# Design review: a helical minibinder against a CBS domain-containing protein

The surface covered here belongs to a CBS domain-containing protein from Candidatus Desantisbacteria. It combines a small hydrophobic patch (Ala36, Val38, Ile62, Met63), a polar stretch (Ser65, Ser66, Arg69) and a charged edge (Lys100, Asp102) beside Ala99. Structures and outcomes alike were computed, by scoring modelled interfaces, and nothing was measured.

Target sequence: MGGVISVHLDDLVRIVAQTLNQNRIHAVSVVTKDGAVVGVISEIDVIGAIDEDIDTLKAEDIMCSSCIRTITPQSPLIEAAKMMREIKCHRLLIMGEDAKDDVAVGVLSASDIVAEMAKNN

The binder was an 89-residue minibinder that met this surface with its first two helices. On helix 1, Glu3 formed a salt bridge with the target's Lys100, and His18 hydrogen-bonded Ser65. On helix 2, Arg32 reached the backbone of Asp61 and Met63, Met35 and Val39 covered the hydrophobic patch, and Arg42 and Gln43 faced the charged edge.

Starting binder sequence: PSEEEILKTLLNWLFAAHDYYAKEEGGKKQARKVMIKIVDVRQVFKKSSSLEEAIERLRNAPGFEKLKKIAEDFPTPESRVFVEYFVNN

Folding the sequences together gives this model.
Amino acid sequence: MGGVISVHLDDLVRIVAQTLNQNRIHAVSVVTKDGAVVGVISEIDVIGAIDEDIDTLKAEDIMCSSCIRTITPQSPLIEAAKMMREIKCHRLLIMGEDAKDDVAVGVLSASDIVAEMAKNN
Amino acid sequence: PSEEEILKTLLNWLFAAHDYYAKEEGGKKQARKVMIKIVDVRQVFKKSSSLEEAIERLRNAPGFEKLKKIAEDFPTPESRVFVEYFVNN
Repeated sequence: MGGVISVHLDDLVRIVAQTLNQNRIHAVSVVTKDGAVVGVISEIDVIGAIDEDIDTLKAEDIMCSSCIRTITPQSPLIEAAKMMREIKCHRLLIMGEDAKDDVAVGVLSASDIVAEMAKNN
Repeated sequence: PSEEEILKTLLNWLFAAHDYYAKEEGGKKQARKVMIKIVDVRQVFKKSSSLEEAIERLRNAPGFEKLKKIAEDFPTPESRVFVEYFVNN
């Protein structure tokens, strides 16, 4: 997995929606000015703000902080799948192993797990 | 205990607190605030070259009172490490 497309905590929700649409992606990470990951925003989170003023509301106000359930590249797939079910997230951020490292190195999606399950043994 | 061991202990505490708030009805806003504190703690340790420096930086950081409140509201063995190293000394 390559880099993760992100928005800043204080970006307006309109900017988040534009980022998702322009990049043709379904989720973005939310980062601080230093690039530290604090949350994830998916399309459903943006839709949840349809009754809000998205030129005032910020990424921080709608993000899911629970989806920052980091797994390492070495984590078993079944552990990731169980985590997704438990927290009801469709994506988990893959983090580095350094405790001080708060930058995501990739994203694991439910689609990735389903694709792996579809493979012959 | 090393600087890295103390950081891991603090992060375990704060993630547990985050999970507690995230499961509460209407607790997502508080969970988001805890996640931001997790990042703040990591940044303090990242900028510090010793445990003593990390303690001083964290005591003087904005939001230190919030960390103390979390320790009072969500006490664990790990939060006692926070109190011992960062509050009492």

Each step began from the reference, meaning the best design so far, which was replaced only when a variant was predicted to bind better.

Step 1. The substitutions were methionine in place of Ala22, lysine in place of Gln43 and leucine in place of Val83. Predicted affinity was badly compromised. In the reference, Gln43 hydrogen-bonded the target's Asp102, Ala22 only grazed Ser66, and Val83 had no steady contact. The variant's interface was not modelled reliably, so its new contacts cannot be read. A positive lysine near an aspartate looks reasonable on charge alone, so the contacts do not explain the loss.

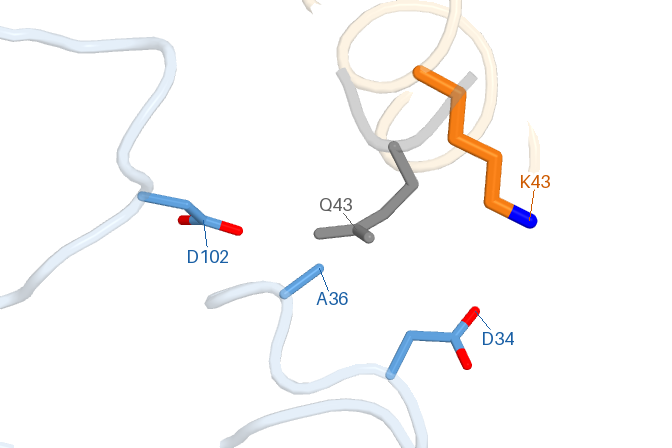
Lysine (orange) in place of the binder's Gln43 (gray), with the target's Asp34, Ala36 and Asp102 in blue. Dashes in these pictures mark polar contacts in a single prediction; the text counts only contacts that most of the models share.

Step 2. Isoleucine in place of Glu3 was combined with phenylalanine in place of Arg32. Compared with the reference, this binder was predicted to grip the target far less firmly. Glu3 had paired with the target's Lys100, while Arg32 had hydrogen-bonded the backbone of Asp61 and Met63 and lain against Ile62 and Met63. No dependable placement emerged for either new residue. A likely reason is that both hydrophobic side chains gave up polar interactions, though the two effects cannot be separated.

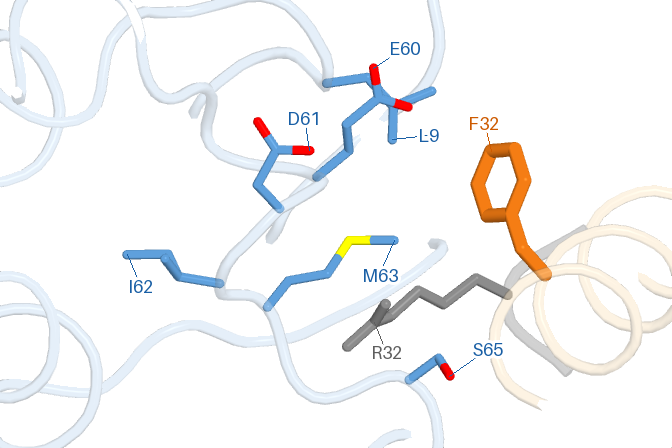
Phenylalanine in place of the binder's Arg32, near the target's Leu9, Glu60, Asp61, Ile62, Met63 and Ser65.

Step 3. Lysine replaced Glu4, and isoleucine replaced Phe45. Binding was predicted to be on a par with the reference. Glu4 had made only slight contact with the target's Ala99, and Phe45 had hydrogen-bonded Lys100 through its own backbone. Neither new residue held a steady contact. The Glu3 salt bridge and Leu7's packing on Ala99 and Lys100 also disappeared, while Ile36 gained contact with Val38. The level outcome suggests that the lost contacts near Lys100 counted for little, or were offset.

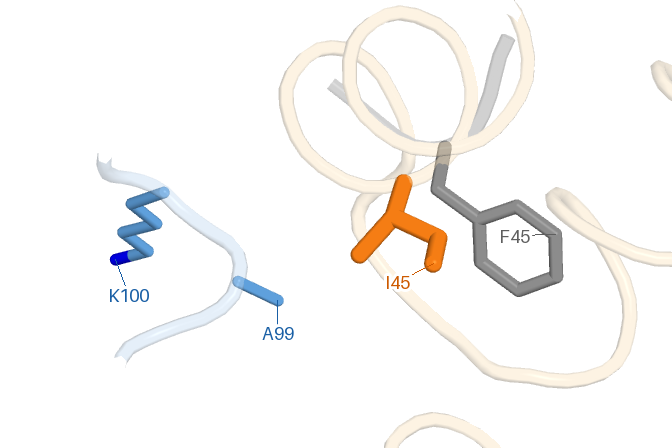
Isoleucine in place of the binder's Phe45, near the target's Ala99 and Lys100.

Step 4. This variant carried lysine in place of Glu4, asparagine in place of Val39 and isoleucine in place of Lys46. Together they were predicted to lower affinity plainly. Val39 had packed against the target's Ala36 and Val38, whereas Glu4 and Lys46 had made only marginal contact with Ala99 and Lys100 respectively. The new arrangement was too uncertain to interpret. Polar asparagine probably suited the hydrophobic patch less well than valine, but the isoleucine may have contributed.

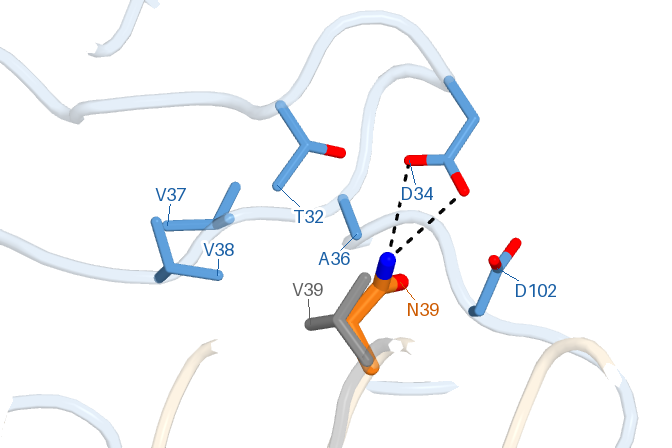
Asparagine in place of the binder's Val39, near the target's Thr32, Asp34, Ala36, Val37, Val38 and Asp102.

Step 5. Serine in place of Val39 came with glutamine in place of Lys46. Predicted affinity was again plainly compromised. The same valine contacts with the target's Ala36 and Val38 were at stake, along with Lys46's faint touch on Lys100. The model offered no reliable view of the replacements. Serine is smaller and more polar than valine, which may have weakened the hydrophobic contact.

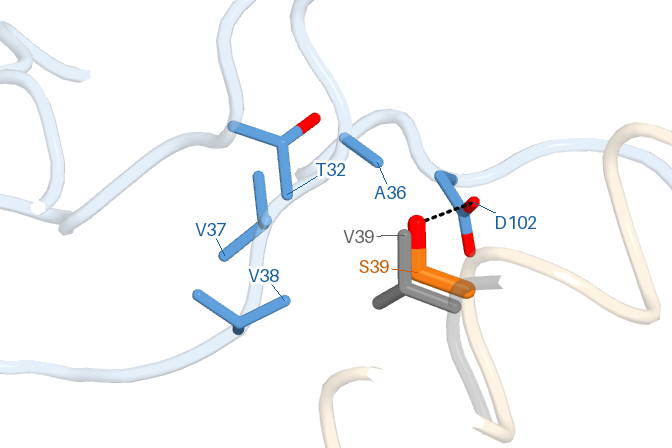
Serine in place of the binder's Val39, near the target's Thr32, Ala36, Val37, Val38 and Asp102.

Step 6. Glutamate in place of Phe15, arginine in place of Lys46 and methionine in place of Lys66 were introduced together. Predicted binding showed a large gain over the reference, so all three were carried forward. Arg46 hydrogen-bonded the backbone of the target's Ala99 and packed on that residue, where Lys46 had barely reached Lys100. Glu15 lost Phe15's slight contact with Ile68 and Arg69, and position 66 touched nothing steadily before or after. Elsewhere, Ile36 now met Val38 and Met63, and Arg42 formed a salt bridge with Asp102, while the Glu3 and Leu7 contacts were lost. The new contacts may account for the gain, but no single substitution can be credited.

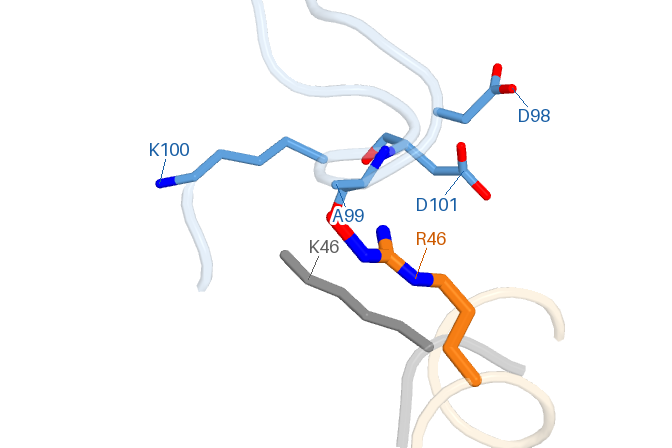
Arginine in place of the binder's Lys46, near the target's Asp98, Ala99, Lys100 and Asp101.

Step 7. Tyrosine replaced Ala22, alanine replaced Met35 and isoleucine replaced Arg46. The resulting binder was predicted to hold the target much less firmly than the reference. Tyr22 packed on the target's Ser66, and Asp19 regained a salt bridge with Arg69. Against that, Ala35 only skimmed Val38 and Ser65, where Met35 had packed, and Ile46 packed on Lys100 without arginine's hydrogen bond to Ala99. Gln43 also lost its hydrogen bond to Asp34. The shorter side chain at position 35 probably left the patch poorly covered.

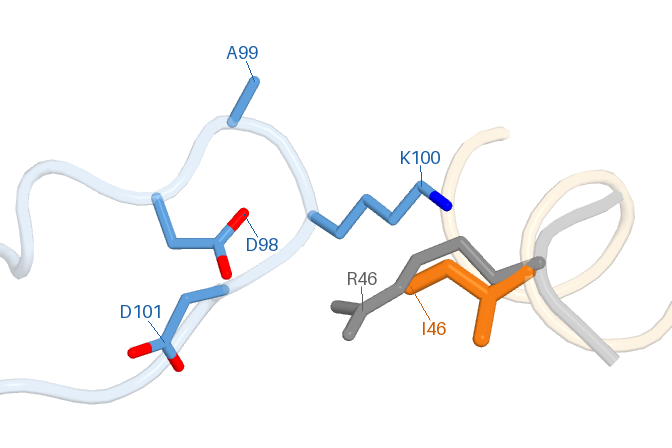
Isoleucine in place of the binder's Arg46, near the target's Asp98, Ala99, Lys100 and Asp101.

Step 8. Serine in place of Ala31, methionine in place of Gln43 and proline in place of Arg46 were predicted to reduce affinity greatly. In the reference, Gln43 hydrogen-bonded the target's Asp34, Arg46 held Ala99, and Ala31 lightly touched Ser65. The replacements could not be placed with confidence. Proline tends to disrupt helices, and position 46 lies in helix 2, so this is a plausible cause, though not an isolated one.

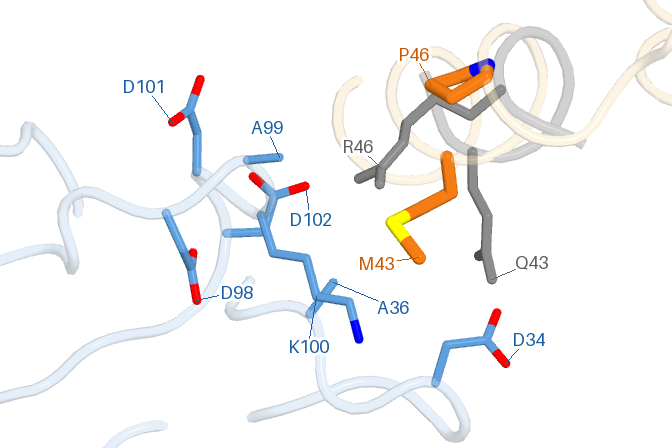
Proline in place of the binder's Arg46 and methionine in place of Gln43, near the target's Asp34, Ala36, Asp98, Ala99, Lys100, Asp101 and Asp102.

Step 9. Glutamate in place of Val39 was paired with leucine in place of Arg42. Predicted affinity was severely compromised. Val39 had covered the target's Ala36, Val38 and Asp102, and Arg42 had formed a salt bridge with Asp102. No trustworthy interface was obtained. Charge offers a likely reason: one substitution brought a negative group towards Asp102, and the other removed the positive one.

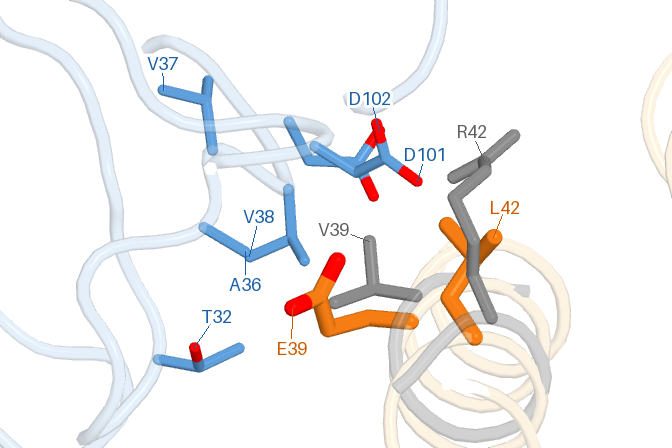
Glutamate in place of the binder's Val39 and leucine in place of Arg42, laid onto the earlier pose near the target's Thr32, Ala36, Val37, Val38, Asp101 and Asp102.

Step 10. Leucine took the place of Met35, and arginine that of Gln43. Predicted binding fell far below the reference. Met35 had packed on the target's Val38 and Ser65, and Gln43 had hydrogen-bonded Asp34. The variant's own contacts were unresolved. Arginine's charge should suit Asp34, so the contacts give no clear reason for the loss.

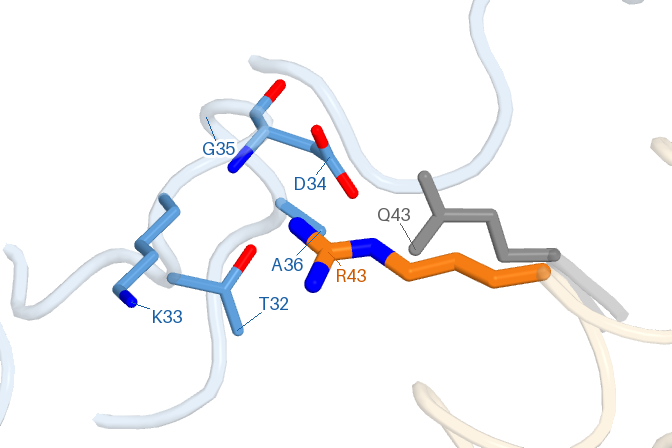
Arginine in place of the binder's Gln43, laid onto the earlier pose near the target's Thr32, Lys33, Asp34, Gly35 and Ala36.

Step 11. Methionine in place of Val39, histidine in place of Arg42 and tyrosine in place of Gln43 yielded a binder predicted to grip the target far less firmly. Three neighboring contacts were disturbed at once: Val39 on the target's Ala36, Val38 and Asp102, Arg42's salt bridge with Asp102, and Gln43's hydrogen bond to Asp34. The new side chains had no dependable placement. Histidine usually carries less positive charge than arginine, which may have weakened the pairing with Asp102.

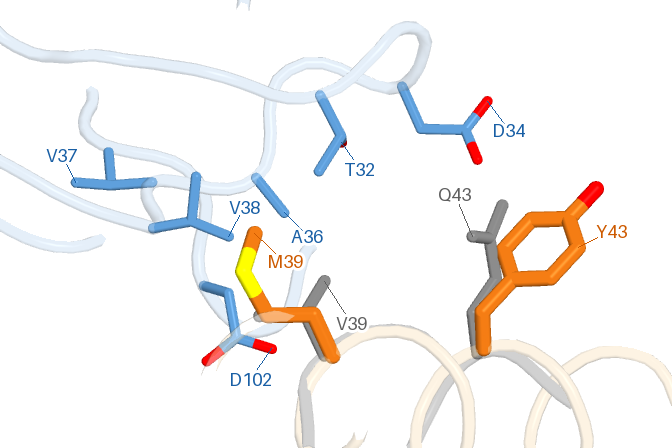
Methionine in place of the binder's Val39 and tyrosine in place of Gln43, laid onto the earlier pose near the target's Thr32, Asp34, Ala36, Val37, Val38 and Asp102.

Step 12. Serine in place of Ala22 and leucine in place of Arg32 were predicted to lower affinity sharply. The binder settled in a different pose, with Leu32 against the target's Ala36, Val38 and Asp102 instead of Asp61, Ile62 and Met63. Ser22 made no steady contact. Leucine's side chain cannot replace arginine's hydrogen bonds, which probably helped to hold the original pose.

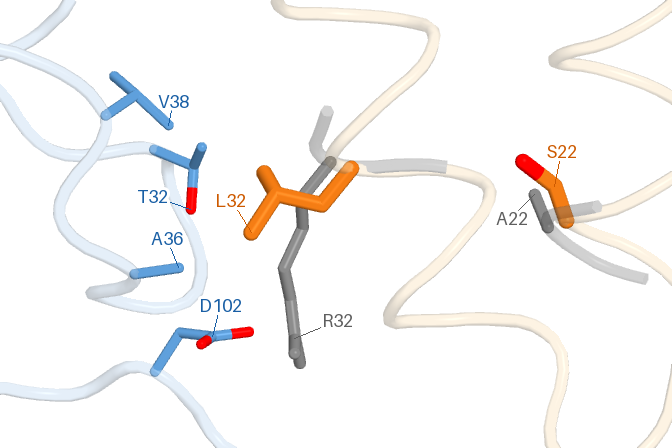
Leucine in place of the binder's Arg32 and serine in place of Ala22, with the old binder laid onto the new pose near the target's Thr32, Ala36, Val38 and Asp102.

Step 13. With leucine in place of Met35, methionine in place of Ile36 and aspartate in place of Gln43, predicted affinity was heavily compromised. Met35 had packed on the target's Val38 and Ser65, Ile36 on Leu9, Val38 and Met63, and Gln43 had bonded to Asp34. The new interface could not be read. Aspartate facing Asp34 probably introduced repulsion between like charges.

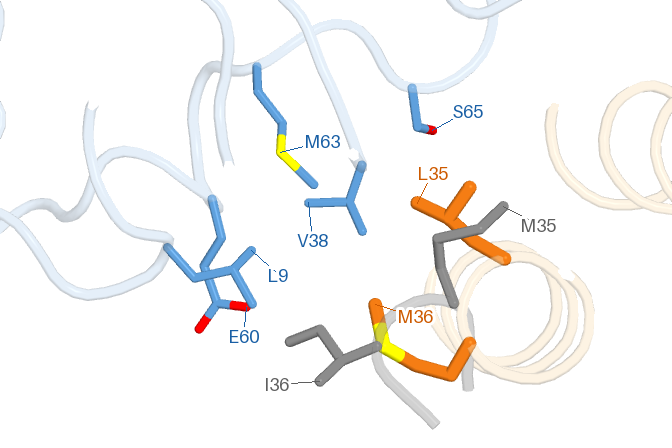
Methionine in place of the binder's Ile36 and leucine in place of Met35, near the target's Leu9, Val38, Glu60, Met63 and Ser65.

Step 14. Isoleucine in place of Arg32, leucine in place of Val39 and arginine in place of Gln43 gave predicted binding well short of the reference. Arg32's hydrogen bonds to the backbone of the target's Asp61 and Met63 were again at risk, as was Val39's hydrophobic contact. No firm placement was available for the variant. Isoleucine's inability to hydrogen-bond through its side chain is a plausible contributor.

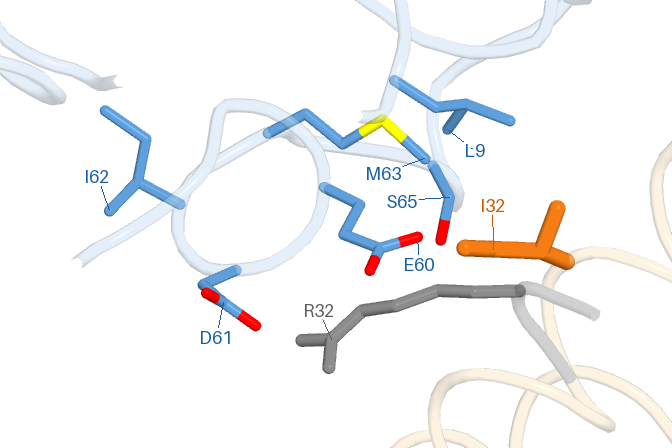
Isoleucine in place of the binder's Arg32, near the target's Leu9, Glu60, Asp61, Ile62, Met63 and Ser65.

Step 15. Asparagine in place of Met35 and glutamine in place of Arg42 produced a binder predicted to hold on much less firmly. The pose changed. Asn35 hydrogen-bonded the backbone of the target's Val38 and Ser65 and packed on Ile68, while Gln42 bonded to Thr70 and to the backbone of Ile68 and Thr70, also packing on Arg69. These new hydrogen bonds evidently did not compensate in the prediction, perhaps because neutral glutamine could not keep the salt bridge with Asp102.

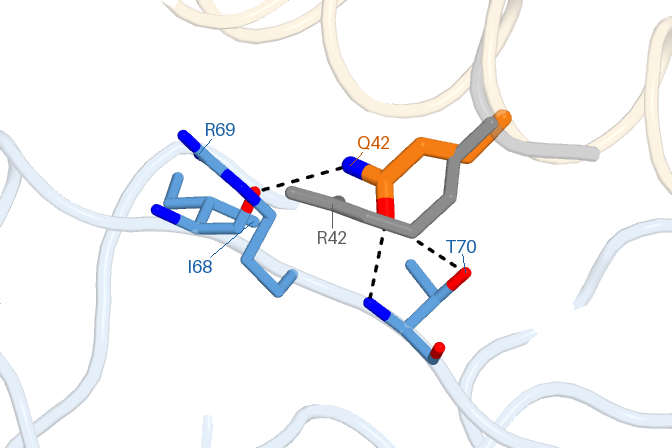
Glutamine in place of the binder's Arg42, with the old binder laid onto the new pose near the target's Ile68, Arg69 and Thr70.

Step 16. Leucine in place of Ala31, threonine in place of Val39 and glutamine in place of Arg42 were predicted to cut affinity strongly. Ala31 had only brushed the target's Ser65, but Val39 had packed on Ala36, Val38 and Asp102, and Arg42 had paired with Asp102. The replacement contacts remained unclear. Loss of arginine's charge beside Asp102 is again a likely factor.

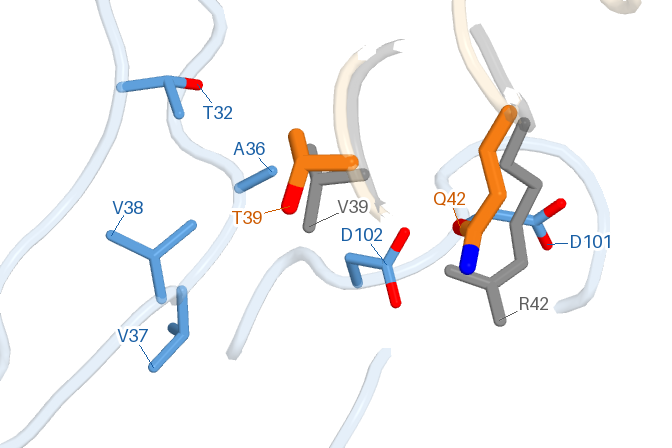
Threonine in place of the binder's Val39 and glutamine in place of Arg42, laid onto the earlier pose near the target's Thr32, Ala36, Val37, Val38, Asp101 and Asp102.

Step 17. The changes were isoleucine in place of Ala22, tryptophan in place of Arg42 and histidine in place of Arg46. Predicted affinity was profoundly compromised. Arg42's salt bridge with the target's Asp102 and Arg46's hold on Ala99 were both affected, and the model could not settle the new side chains. Tryptophan is large but uncharged, so it could not restore the pairing with Asp102.

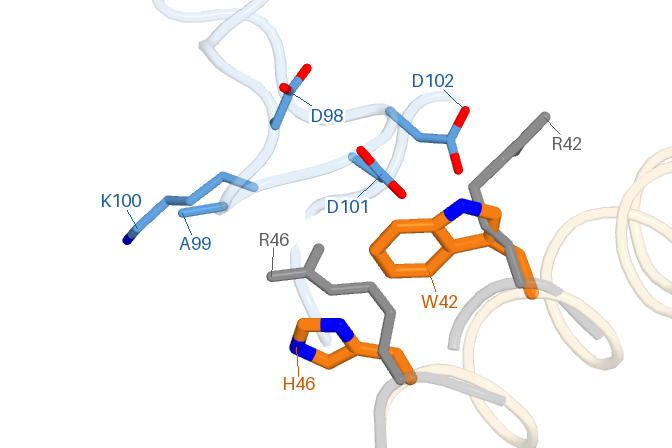
Tryptophan in place of the binder's Arg42 and histidine in place of Arg46, laid onto the earlier pose near the target's Asp98, Ala99, Lys100, Asp101 and Asp102.

Step 18. Arginine replaced both Lys37 and Gln43. Predicted binding showed a plain gain over the reference, and both substitutions were carried forward. Arg43 packed on the target's Asp34 and formed a salt bridge with it, where Gln43 had made a hydrogen bond. Position 37 had no steady contact before or after. Arg42 added packing on Lys100, while Arg46 gave up its contacts with Ala99. The opposite charges of Arg43 and Asp34 probably helped, although the change at position 37 was not tested separately.

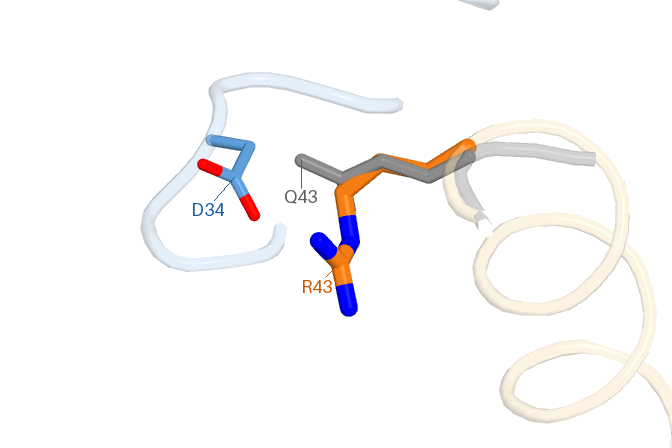
Arginine in place of the binder's Gln43, near the target's Asp34.

Step 19. Isoleucine in place of Ala31 and tyrosine in place of Arg42 yielded a binder predicted to grip the target far less firmly than the reference. Arg42 had packed on the target's Lys100 and Asp102 and paired with Asp102, while Ala31 had only touched Ser65. The variant's contacts could not be assigned. Tyrosine lacks arginine's positive charge, a probable weakness opposite Asp102.

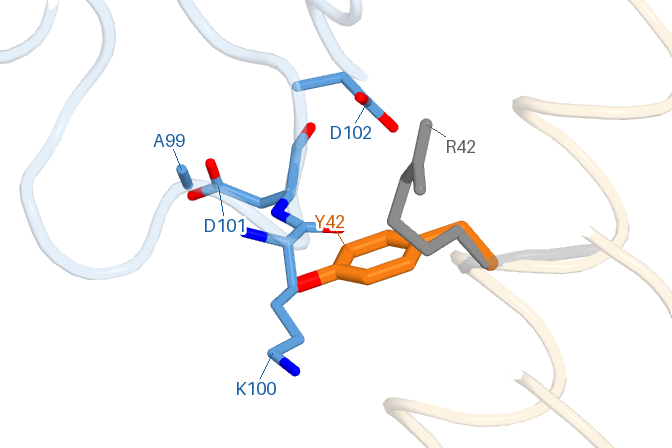
Tyrosine in place of the binder's Arg42, laid onto the earlier pose near the target's Ala99, Lys100, Asp101 and Asp102.

The overall best was the step 18 design, which carried Glu15, Arg37, Arg43, Arg46 and Met66 and was predicted to bind far better than the starting binder.

Best binder sequence: PSEEEILKTLLNWLEAAHDYYAKEEGGKKQARKVMIRIVDVRRVFRKSSSLEEAIERLRNAPGFEMLKKIAEDFPTPESRVFVEYFVNN

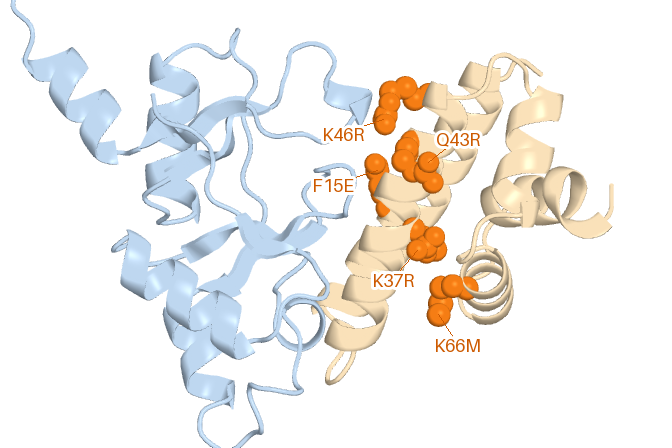
The whole complex, with the target in pale blue, the binder in pale orange and the side chains that differ from the start as orange spheres.

What this target wants, as far as the predictions go, is a second helix that is hydrophobic in its middle and positively charged towards its end. They favored keeping Arg32, whose side chain bonds to the backbone of the target's Asp61 and Met63; phenylalanine, leucine and isoleucine there all accompanied large losses. They also favored Met35, Ile36 and Val39 over the patch formed by Leu9, Ala36, Val38 and Met63. At position 39, polar, charged and larger hydrophobic replacements all fared worse, always alongside other changes.

The charged edge favored arginine. Arg42 pairs with Asp102, and every uncharged or weakly charged substitute tried there came with a large loss; lysine was not tried. Arg43 suits Asp34, but it appeared in two losing combinations as well, so it did not rescue changes elsewhere. Arg46 joined in a large gain and ended against the backbone of Lys100 and beside Asp101, while isoleucine, glutamine, proline and histidine there all appeared in weaker variants. On helix 1, His18 kept its contact with Ser65 and Ser66 and was never varied. The salt bridge from Glu3 to Lys100 appeared dispensable. Changes at Ala22 and Ala31 never accompanied a gain, though their own effects were not isolated. The main things to avoid are hydrophobic residues in place of Arg32 or Arg42, negative charge facing Asp34 or Asp102, and polar residues over the hydrophobic patch.